Scientist: How does a nanobody grip a site that mixes positive charges, exposed backbone and greasy side chains? Each calls for different chemistry, and this site on DNA polymerase V from Erwinia has them all.

The target sequence is: MARTYEIKSAFLNSIKRDATKGQVVNTSDFVKELEKVNHHFTRREANEWIDYYQPSWREYAEEGYELKRFFLMNMGYTR

The starting nanobody is: QVQLVESGGGLVQPGGSLRLSCAASGFTFHIDIVNWYRQVPGQGLEWVTSILYGGRTFYADSVKGRFTVSRDNPKSTVSLQMNSLKPEDTGVYYCMALQLDDRPSLHWGQGTQVTVSS

Computed backbone of the complex, before any changes:
Amino acid sequence: MARTYEIKSAFLNSIKRDATKGQVVNTSDFVKELEKVNHHFTRREANEWIDYYQPSWREYAEEGYELKRFFLMNMGYTR
Amino acid sequence: QVQLVESGGGLVQPGGSLRLSCAASGFTFHIDIVNWYRQVPGQGLEWVTSILYGGRTFYADSVKGRFTVSRDNPKSTVSLQMNSLKPEDTGVYYCMALQLDDRPSLHWGQGTQVTVSS
Repeated sequence: MARTYEIKSAFLNSIKRDATKGQVVNTSDFVKELEKVNHHFTRREANEWIDYYQPSWREYAEEGYELKRFFLMNMGYTR
Repeated sequence: QVQLVESGGGLVQPGGSLRLSCAASGFTFHIDIVNWYRQVPGQGLEWVTSILYGGRTFYADSVKGRFTVSRDNPKSTVSLQMNSLKPEDTGVYYCMALQLDDRPSLHWGQGTQVTVSS
């Protein structure tokens, strides 16, 4: 419970604004934010966490091995 | 029952200021992201600003330096300070709240009118 809260906080801190996609997260930024709170995820582990705990986010690009970009899906709002 | 209510809109002259408020009630968990949008007559919705639970903010280029978004978590409110208002800022301003857990939710307010005119 407490660990999941810290991980979600790192996820939220990694959010950036993109002109086309709105809110986005990339794998490397999430890993860096996790390291700041003493969680050492591999890229694969970070991506798996997003897939499992953040179902409103969709992968839209992969820029290298497990180096992904996710956007917050449109749920009836404009970007 | 979840509710968002915007307030603080009105008529102001160019160069003036307004402060909008978005009051949230009925949410059982933290609101992860609050966005402000505006509806300009004859155009679609335009994203204006975002504020994240941790306090990080983002602004559209058209409002940077003039608008400041803030949140008061104990009061469950988000405020939008709008300075140096221009006629092109005229529109209906909506707040929208996102919760991004395993049961994600999205809620809109009803909107508040801002009119910038002589």

Colleague: It has to supply polar partners while covering the hydrophobic patches. All structures and outcomes here are computed, not measured. Numbering runs sequentially along each chain, without an antibody scheme. Changes are always in the binder, and each round is compared with the parent, the best design so far.

Scientist: We begin with Asp32Glu. In CDR1, Asp32 forms a salt bridge with the target's Lys8 and rests against its Leu12.

Colleague: The variant ranks worse, and its position on the target is uncertain. The charge is preserved, so the extra methylene probably fits poorly against this helix.

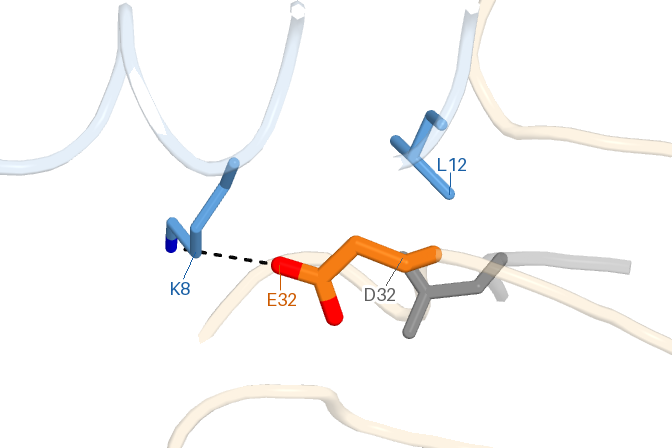
Asp32Glu beside the target's Lys8 and Leu12, with the old side chain gray, the new one orange and target residues blue. The close-ups each come from a single predicted structure, whose polar contacts are dashed; the discussion ignores those that don't recur across predictions.

Scientist: What about Asp32Pro, at that same contact with Lys8 and Leu12?

Colleague: Predicted affinity decreases sharply, and no reliable pose emerges. Proline cannot form the salt bridge and may also distort the loop.

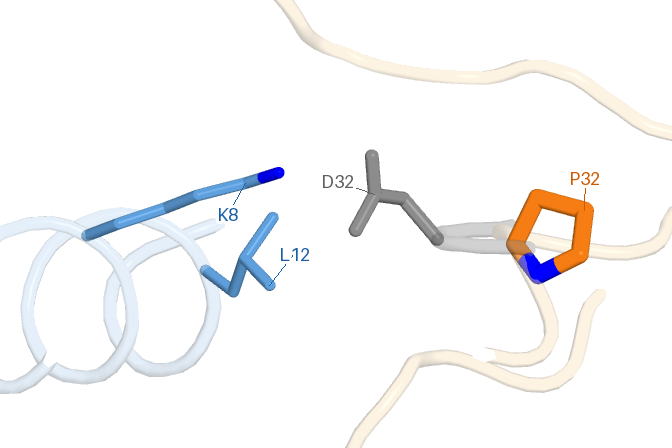
Asp32Pro with the target's Lys8 and Leu12.

Scientist: Next is Phe29Gly + Asp101Gly. Phe29 in CDR1 has no lasting target contact, while Asp101 in CDR3 also pairs with the target's Lys8.

Colleague: This ranks better and becomes the parent. Gly29 still makes no steady contact. Gly101 trades the salt bridge for a backbone hydrogen bond to the target's Gln54, and binder Leu106 leaves the target's Met75. Glycine may let CDR3 settle differently, but neither change can be credited alone.

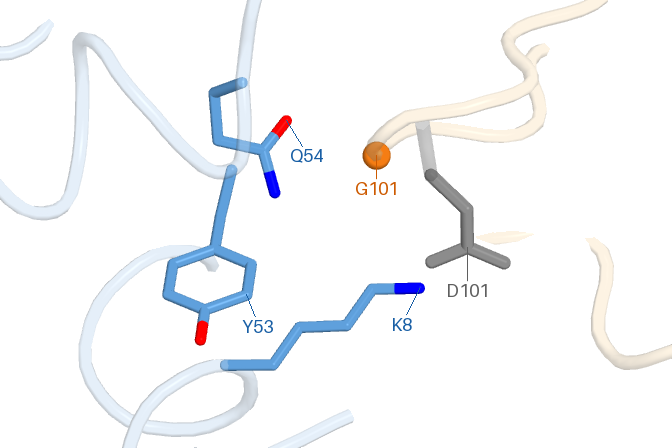
Asp101Gly near the target's Lys8, Tyr53 and Gln54.

Scientist: And Tyr53Trp + Leu100Val? The binder's own Tyr53, in CDR2, grazes the target's Tyr5. Leu100 in CDR3 now lies against the target's Leu12 and Leu72, and its backbone hydrogen-bonds to Lys8.

Colleague: That is expected to be a much weaker binder, with no dependable placement. Valine may be too short for that hydrophobic patch, or tryptophan too bulky for its spot.

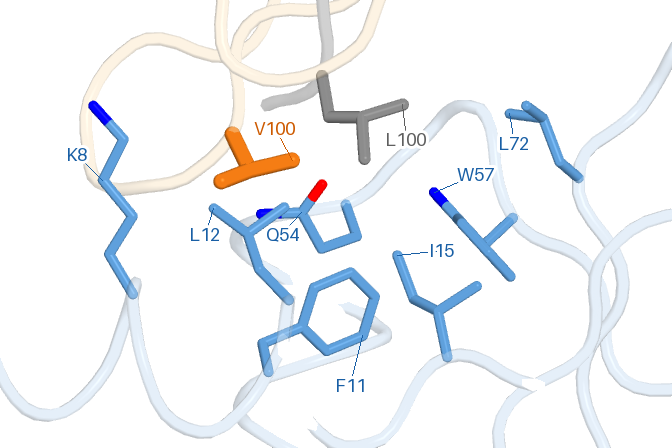
Leu100Val among the target's Lys8, Leu12, Trp57 and Leu72.

Scientist: Ile33 in CDR1 only brushes the target's Ile15 and Gln23. What does Ile33Thr do?

Colleague: It ranks far worse, and the complex is unresolved. Such light contacts don't explain that. Perhaps isoleucine supports the loop carrying Asp32.

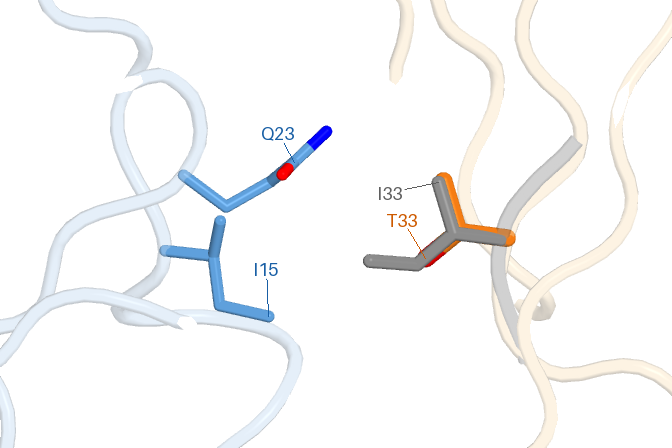
Ile33Thr near the target's Ile15 and Gln23.

Scientist: Then Arg56Trp. From CDR2, Arg56 hydrogen-bonds to the target's backbone at Asn13 and Ile15.

Colleague: The modelled interface deteriorates badly. Trp56 lies against Asn13 and hydrogen-bonds to it, but the Ile15 bond goes, as does a backbone bond between binder Asp102 and target Tyr53. A rigid indole probably cannot span backbone carbonyls as arginine's guanidinium does.

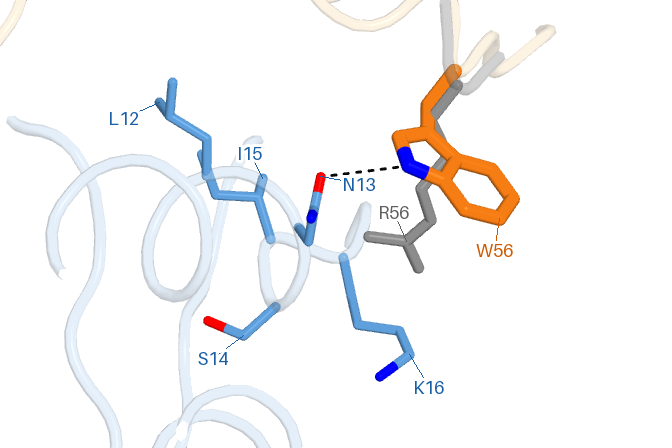
Arg56Trp beside the target's Asn13, Ser14 and Ile15.

Scientist: How does Leu100Asn fare? Leu100 has that backbone bond to the target's Lys8 and covers Leu12 and Leu72.

Colleague: Predicted affinity is far lower, with no convincing pose. Asparagine is similar in size and could offer the same backbone bond, so its polar amide probably sits badly among the leucines.

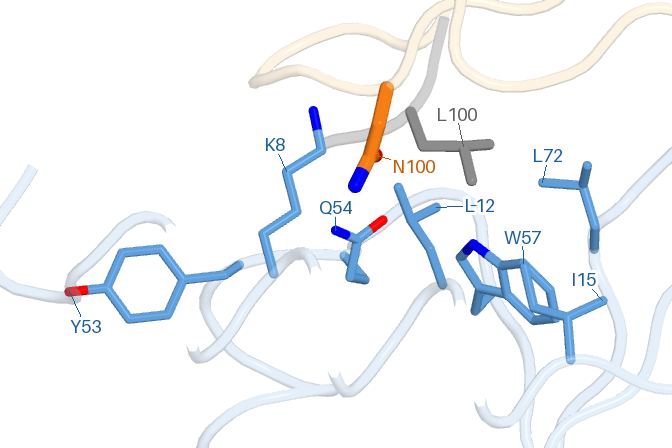
Leu100Asn among the target's Lys8, Leu12 and Leu72.

Scientist: Now Ser50Gly + Gly101Asp. Ser50 in CDR2 skims the target's Arg17 and Gln23, and Gly101's backbone bonds to Gln54.

Colleague: It ranks about the same, so the parent stays. Gly50 just reaches Gln23, Asp101 regains its salt bridge with Lys8, and the binder shifts. Its Asp32, Ile33 and Tyr37 gain packing on the target's Lys8, Leu12 and Asn74, respectively. Meanwhile Leu100 loses its Lys8 bond and Leu72 contact, and Asp102 its bond to target Tyr53. Gains and losses seem to cancel, so glycine at 101 is not clearly essential.

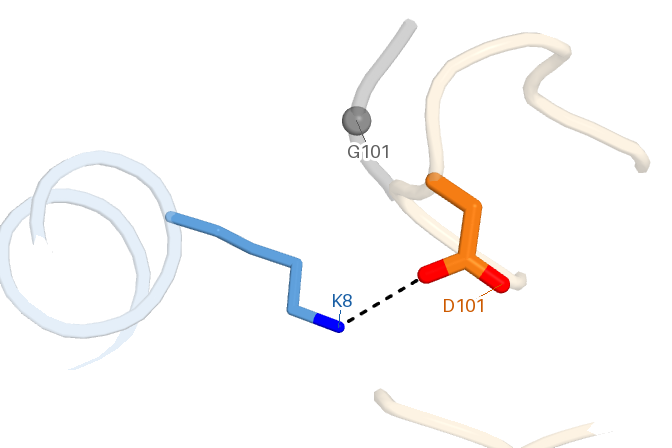
Gly101Asp with the target's Lys8.

Scientist: What of Asp32Glu on the present parent, where Asp32 still meets the target's Lys8 and Leu12?

Colleague: This time it ranks far worse, again without a trustworthy pose. With no Asp101 to share Lys8, the fit of Asp32 may matter even more.

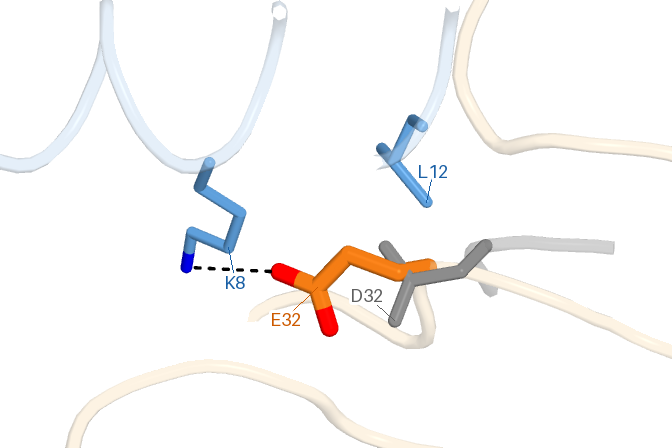
Asp32Glu next to the target's Lys8 and Leu12.

Scientist: Next, Asp102Asn in CDR3. Asp102 makes a backbone-to-backbone hydrogen bond with the target's Tyr53.

Colleague: Predicted affinity increases, and this becomes the parent. Asn102 keeps the bond and also packs against that tyrosine, while binder Leu106 returns to the target's Met75. A neutral amide probably costs less to desolvate beside an aromatic ring than a carboxylate does.

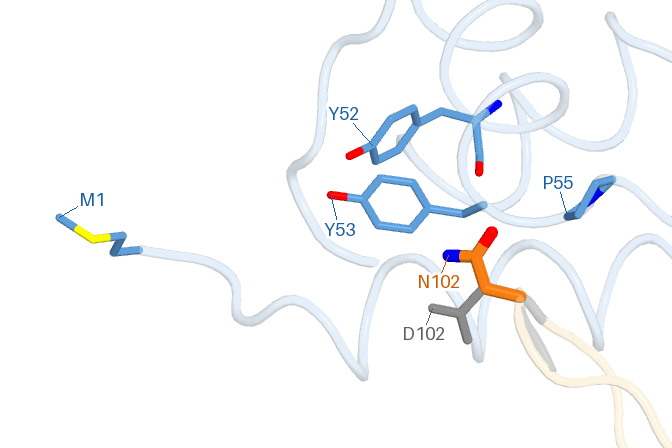
Asp102Asn near the target's Tyr52, Tyr53 and Pro55.

Scientist: And Asp32Thr, replacing the aspartate that pairs with the target's Lys8 and touches Leu12?

Colleague: A much weaker binder is expected, and its docking is uncertain. Threonine is compact but uncharged, while glutamate is charged but longer. The position appears to need both short reach and negative charge.

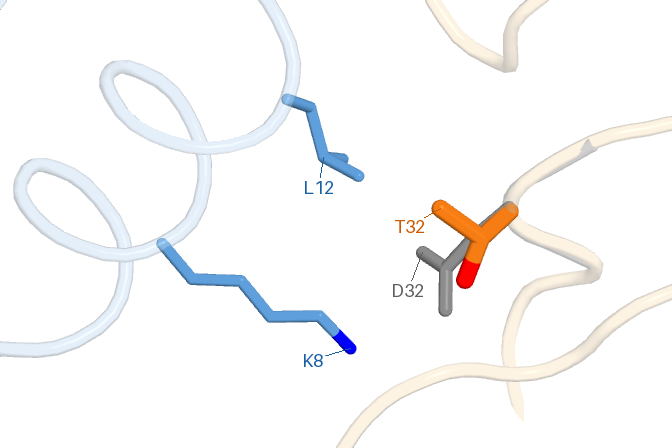
Asp32Thr with the target's Lys8 and Leu12.

Scientist: Consider Leu98Phe + Leu100Asn. Both CDR3 leucines touch the target's Leu72, and Leu100's backbone bonds to Lys8.

Colleague: The pair ranks far worse and yields no credible pose. Leu100Asn alone does similar damage on the previous parent, so it could account for this. We learn little about phenylalanine.

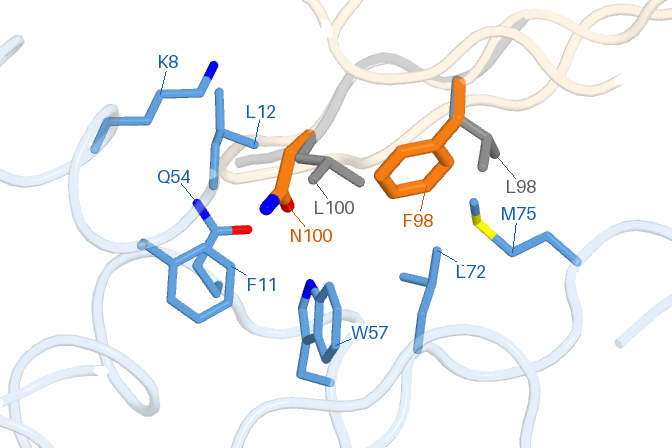
Leu98Phe + Leu100Asn near the target's Lys8, Leu72 and Met75.

Scientist: What happens with Arg56Asn + Phe58Tyr in CDR2? Arg56 bonds to the target's backbone at Asn13 and Ile15, and Phe58 lies along its Lys16 and Arg17.

Colleague: Predicted affinity decreases steeply, leaving the binding mode undefined. Asparagine probably lacks the reach to replace arginine, although tyrosine's added hydroxyl could contribute too.

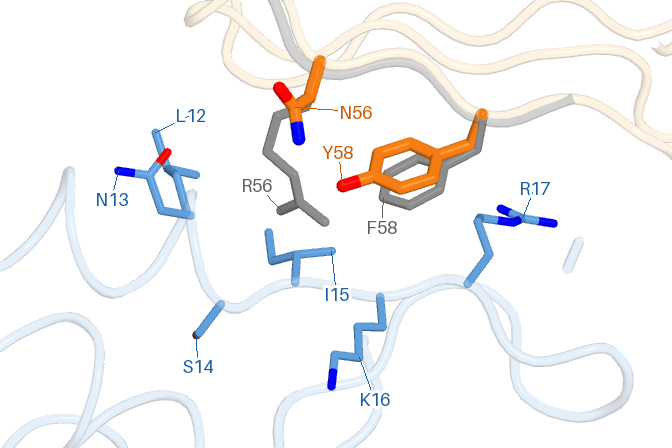
Arg56Asn + Phe58Tyr beside the target's Asn13, Ile15, Lys16 and Arg17.

Scientist: Then Asn102Leu + Ser105Ile, in CDR3. Asn102 has its backbone bond and packing with the target's Tyr53, and Ser105 hardly reaches Met75.

Colleague: The modelled interface improves, making this the parent. Leu102 gives up the hydrogen bond but covers the target's Tyr53 and Pro55, while Ile105 finds no stable partner. Burying those rings under a nonpolar side chain is a plausible gain, though an indirect effect of Ile105 remains possible.

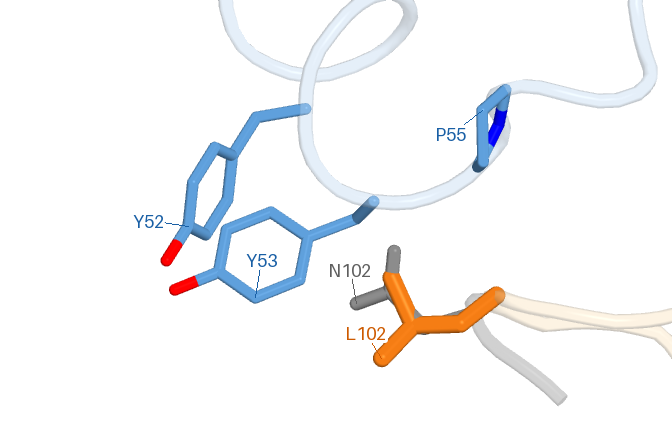
Asn102Leu by the target's Tyr52, Tyr53 and Pro55.

Scientist: How about Leu102Asp + Leu106Ala? Leu102 sits on the target's Tyr53 and Pro55, and Leu106, also in CDR3, on Met75.

Colleague: That ranks far worse. Asp102 touches Pro55 and makes a backbone bond with the target's Ser56, but Ala106 loses contact. Hydrogen bonds also disappear from binder Arg56 to Ile15, Leu100 to Lys8 and Gly101 to Gln54. Removing both leucines may loosen CDR3 and disturb the wider interface.

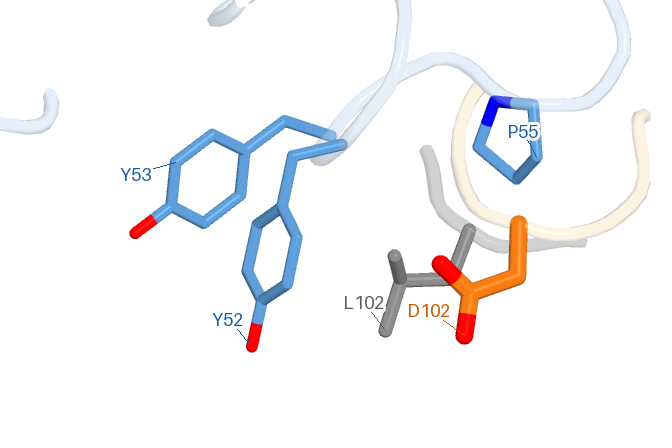
Leu102Asp near the target's Tyr52, Tyr53 and Pro55.

Scientist: And Met96Trp + Leu102Asp? Met96, at the base of CDR3, now has no consistent target contact, and Leu102 covers the target's Tyr53 and Pro55.

Colleague: Predicted affinity is lower. Trp96 reaches the target's Leu72, and Asp102 makes the backbone bond to its Tyr53. Binder Ser50 gains a hydrogen bond to Gln23, Leu52 meets Ile15, and Leu100 meets Phe11 but loses its Lys8 bond. The additions apparently fail to offset that loss and the missing Leu102 packing.

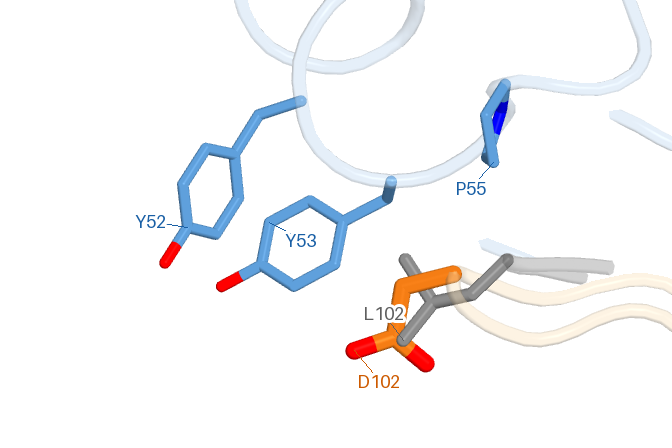
Leu102Asp alongside the target's Tyr52, Tyr53 and Pro55.

Scientist: What about Leu98Met + Leu102Asp? Leu98 contacts the target's Leu72 and Met75, and Leu102 its Tyr53 and Pro55.

Colleague: It is expected to be a weaker binder. Met98 keeps only Met75, Asp102 makes a backbone bond with the target's Ser56, and Gly101 lets go of Gln54. Leu102Asp recurs in these declines, which suggests charge is unwelcome there, but it never comes alone.

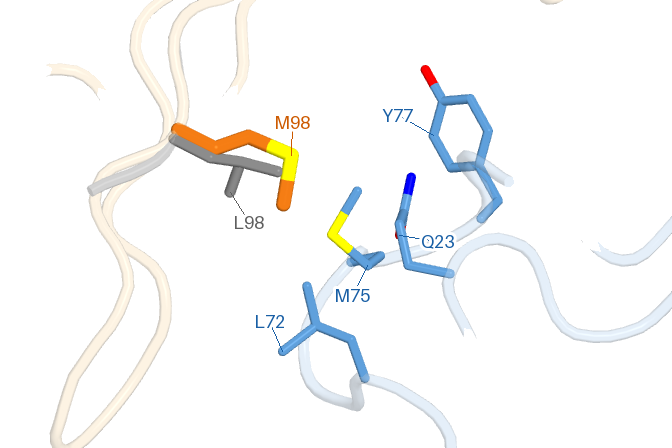
Leu98Met near the target's Leu72, Met75 and Tyr77.

Scientist: Now Phe58Arg + Leu102Thr. Phe58 rests on the target's Lys16 and Arg17, and Leu102 on its Tyr53 and Pro55.

Colleague: This ranks far worse, and no clear pose is found. Arginine may be repelled by those basic residues, and threonine offers less hydrophobic surface. Their effects can't be separated.

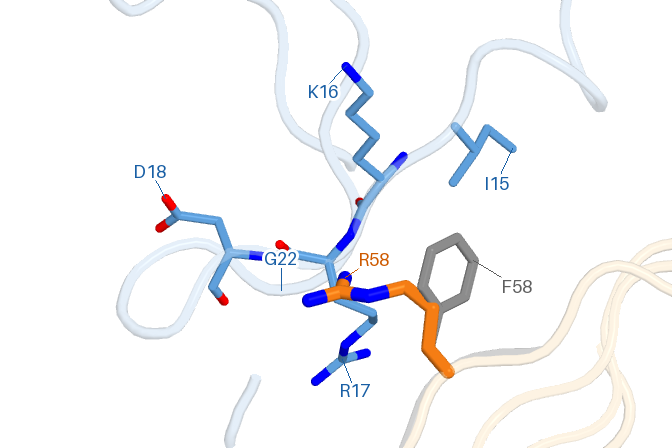
Phe58Arg beside the target's Ile15, Lys16 and Arg17.

Scientist: Which design is best overall?

Colleague: The one carrying Phe29Gly + Asp101Gly + Asp102Leu + Ser105Ile. It ranks far better than the start, although its modelled interface is only moderately certain.

Its sequence is: QVQLVESGGGLVQPGGSLRLSCAASGFTGHIDIVNWYRQVPGQGLEWVTSILYGGRTFYADSVKGRFTVSRDNPKSTVSLQMNSLKPEDTGVYYCMALQLGLRPILHWGQGTQVTVSS

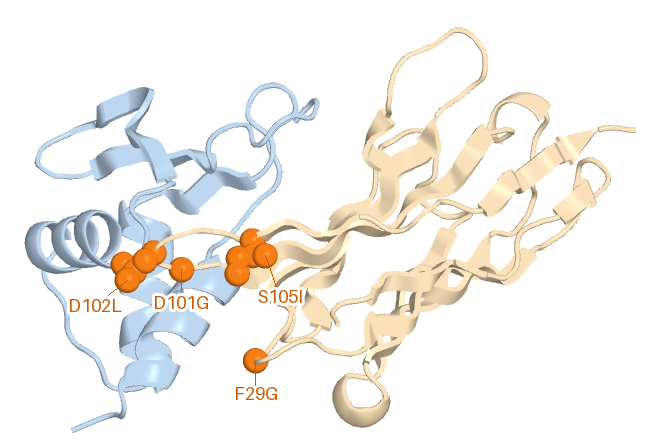
The final complex, with the target pale blue, the binder pale orange and side chains that differ from the start as orange spheres.

Scientist: So what does this target want from a binder?

Colleague: The predictions favor a short acid, Asp32, against the target's Lys8, and a long hydrogen-bond donor, Arg56, for its backbone at Asn13 and Ile15. They favor leucine at binder position 100 and a neutral side chain at 102, with leucine covering the target's Tyr53 and Pro55 in the best design. The backbones of Leu100 and Gly101 bond to Lys8 and Gln54.

Hydrophobic packing carries the rest. Binder Leu98 meets the target's Leu72, and joins Pro104 and Leu106 around Met75. Phe58 lies along Lys16 and Arg17, while framework Trp47 meets Arg17, and Tyr37 and Trp108 meet Tyr77. None of these binder residues is tested alone.

The predictions argue against lengthening or neutralizing Asp32, replacing Arg56, or making Ile33 or Leu100 polar. More tentatively, they disfavor negative charge at 102, positive charge at 58 and trimming Leu106.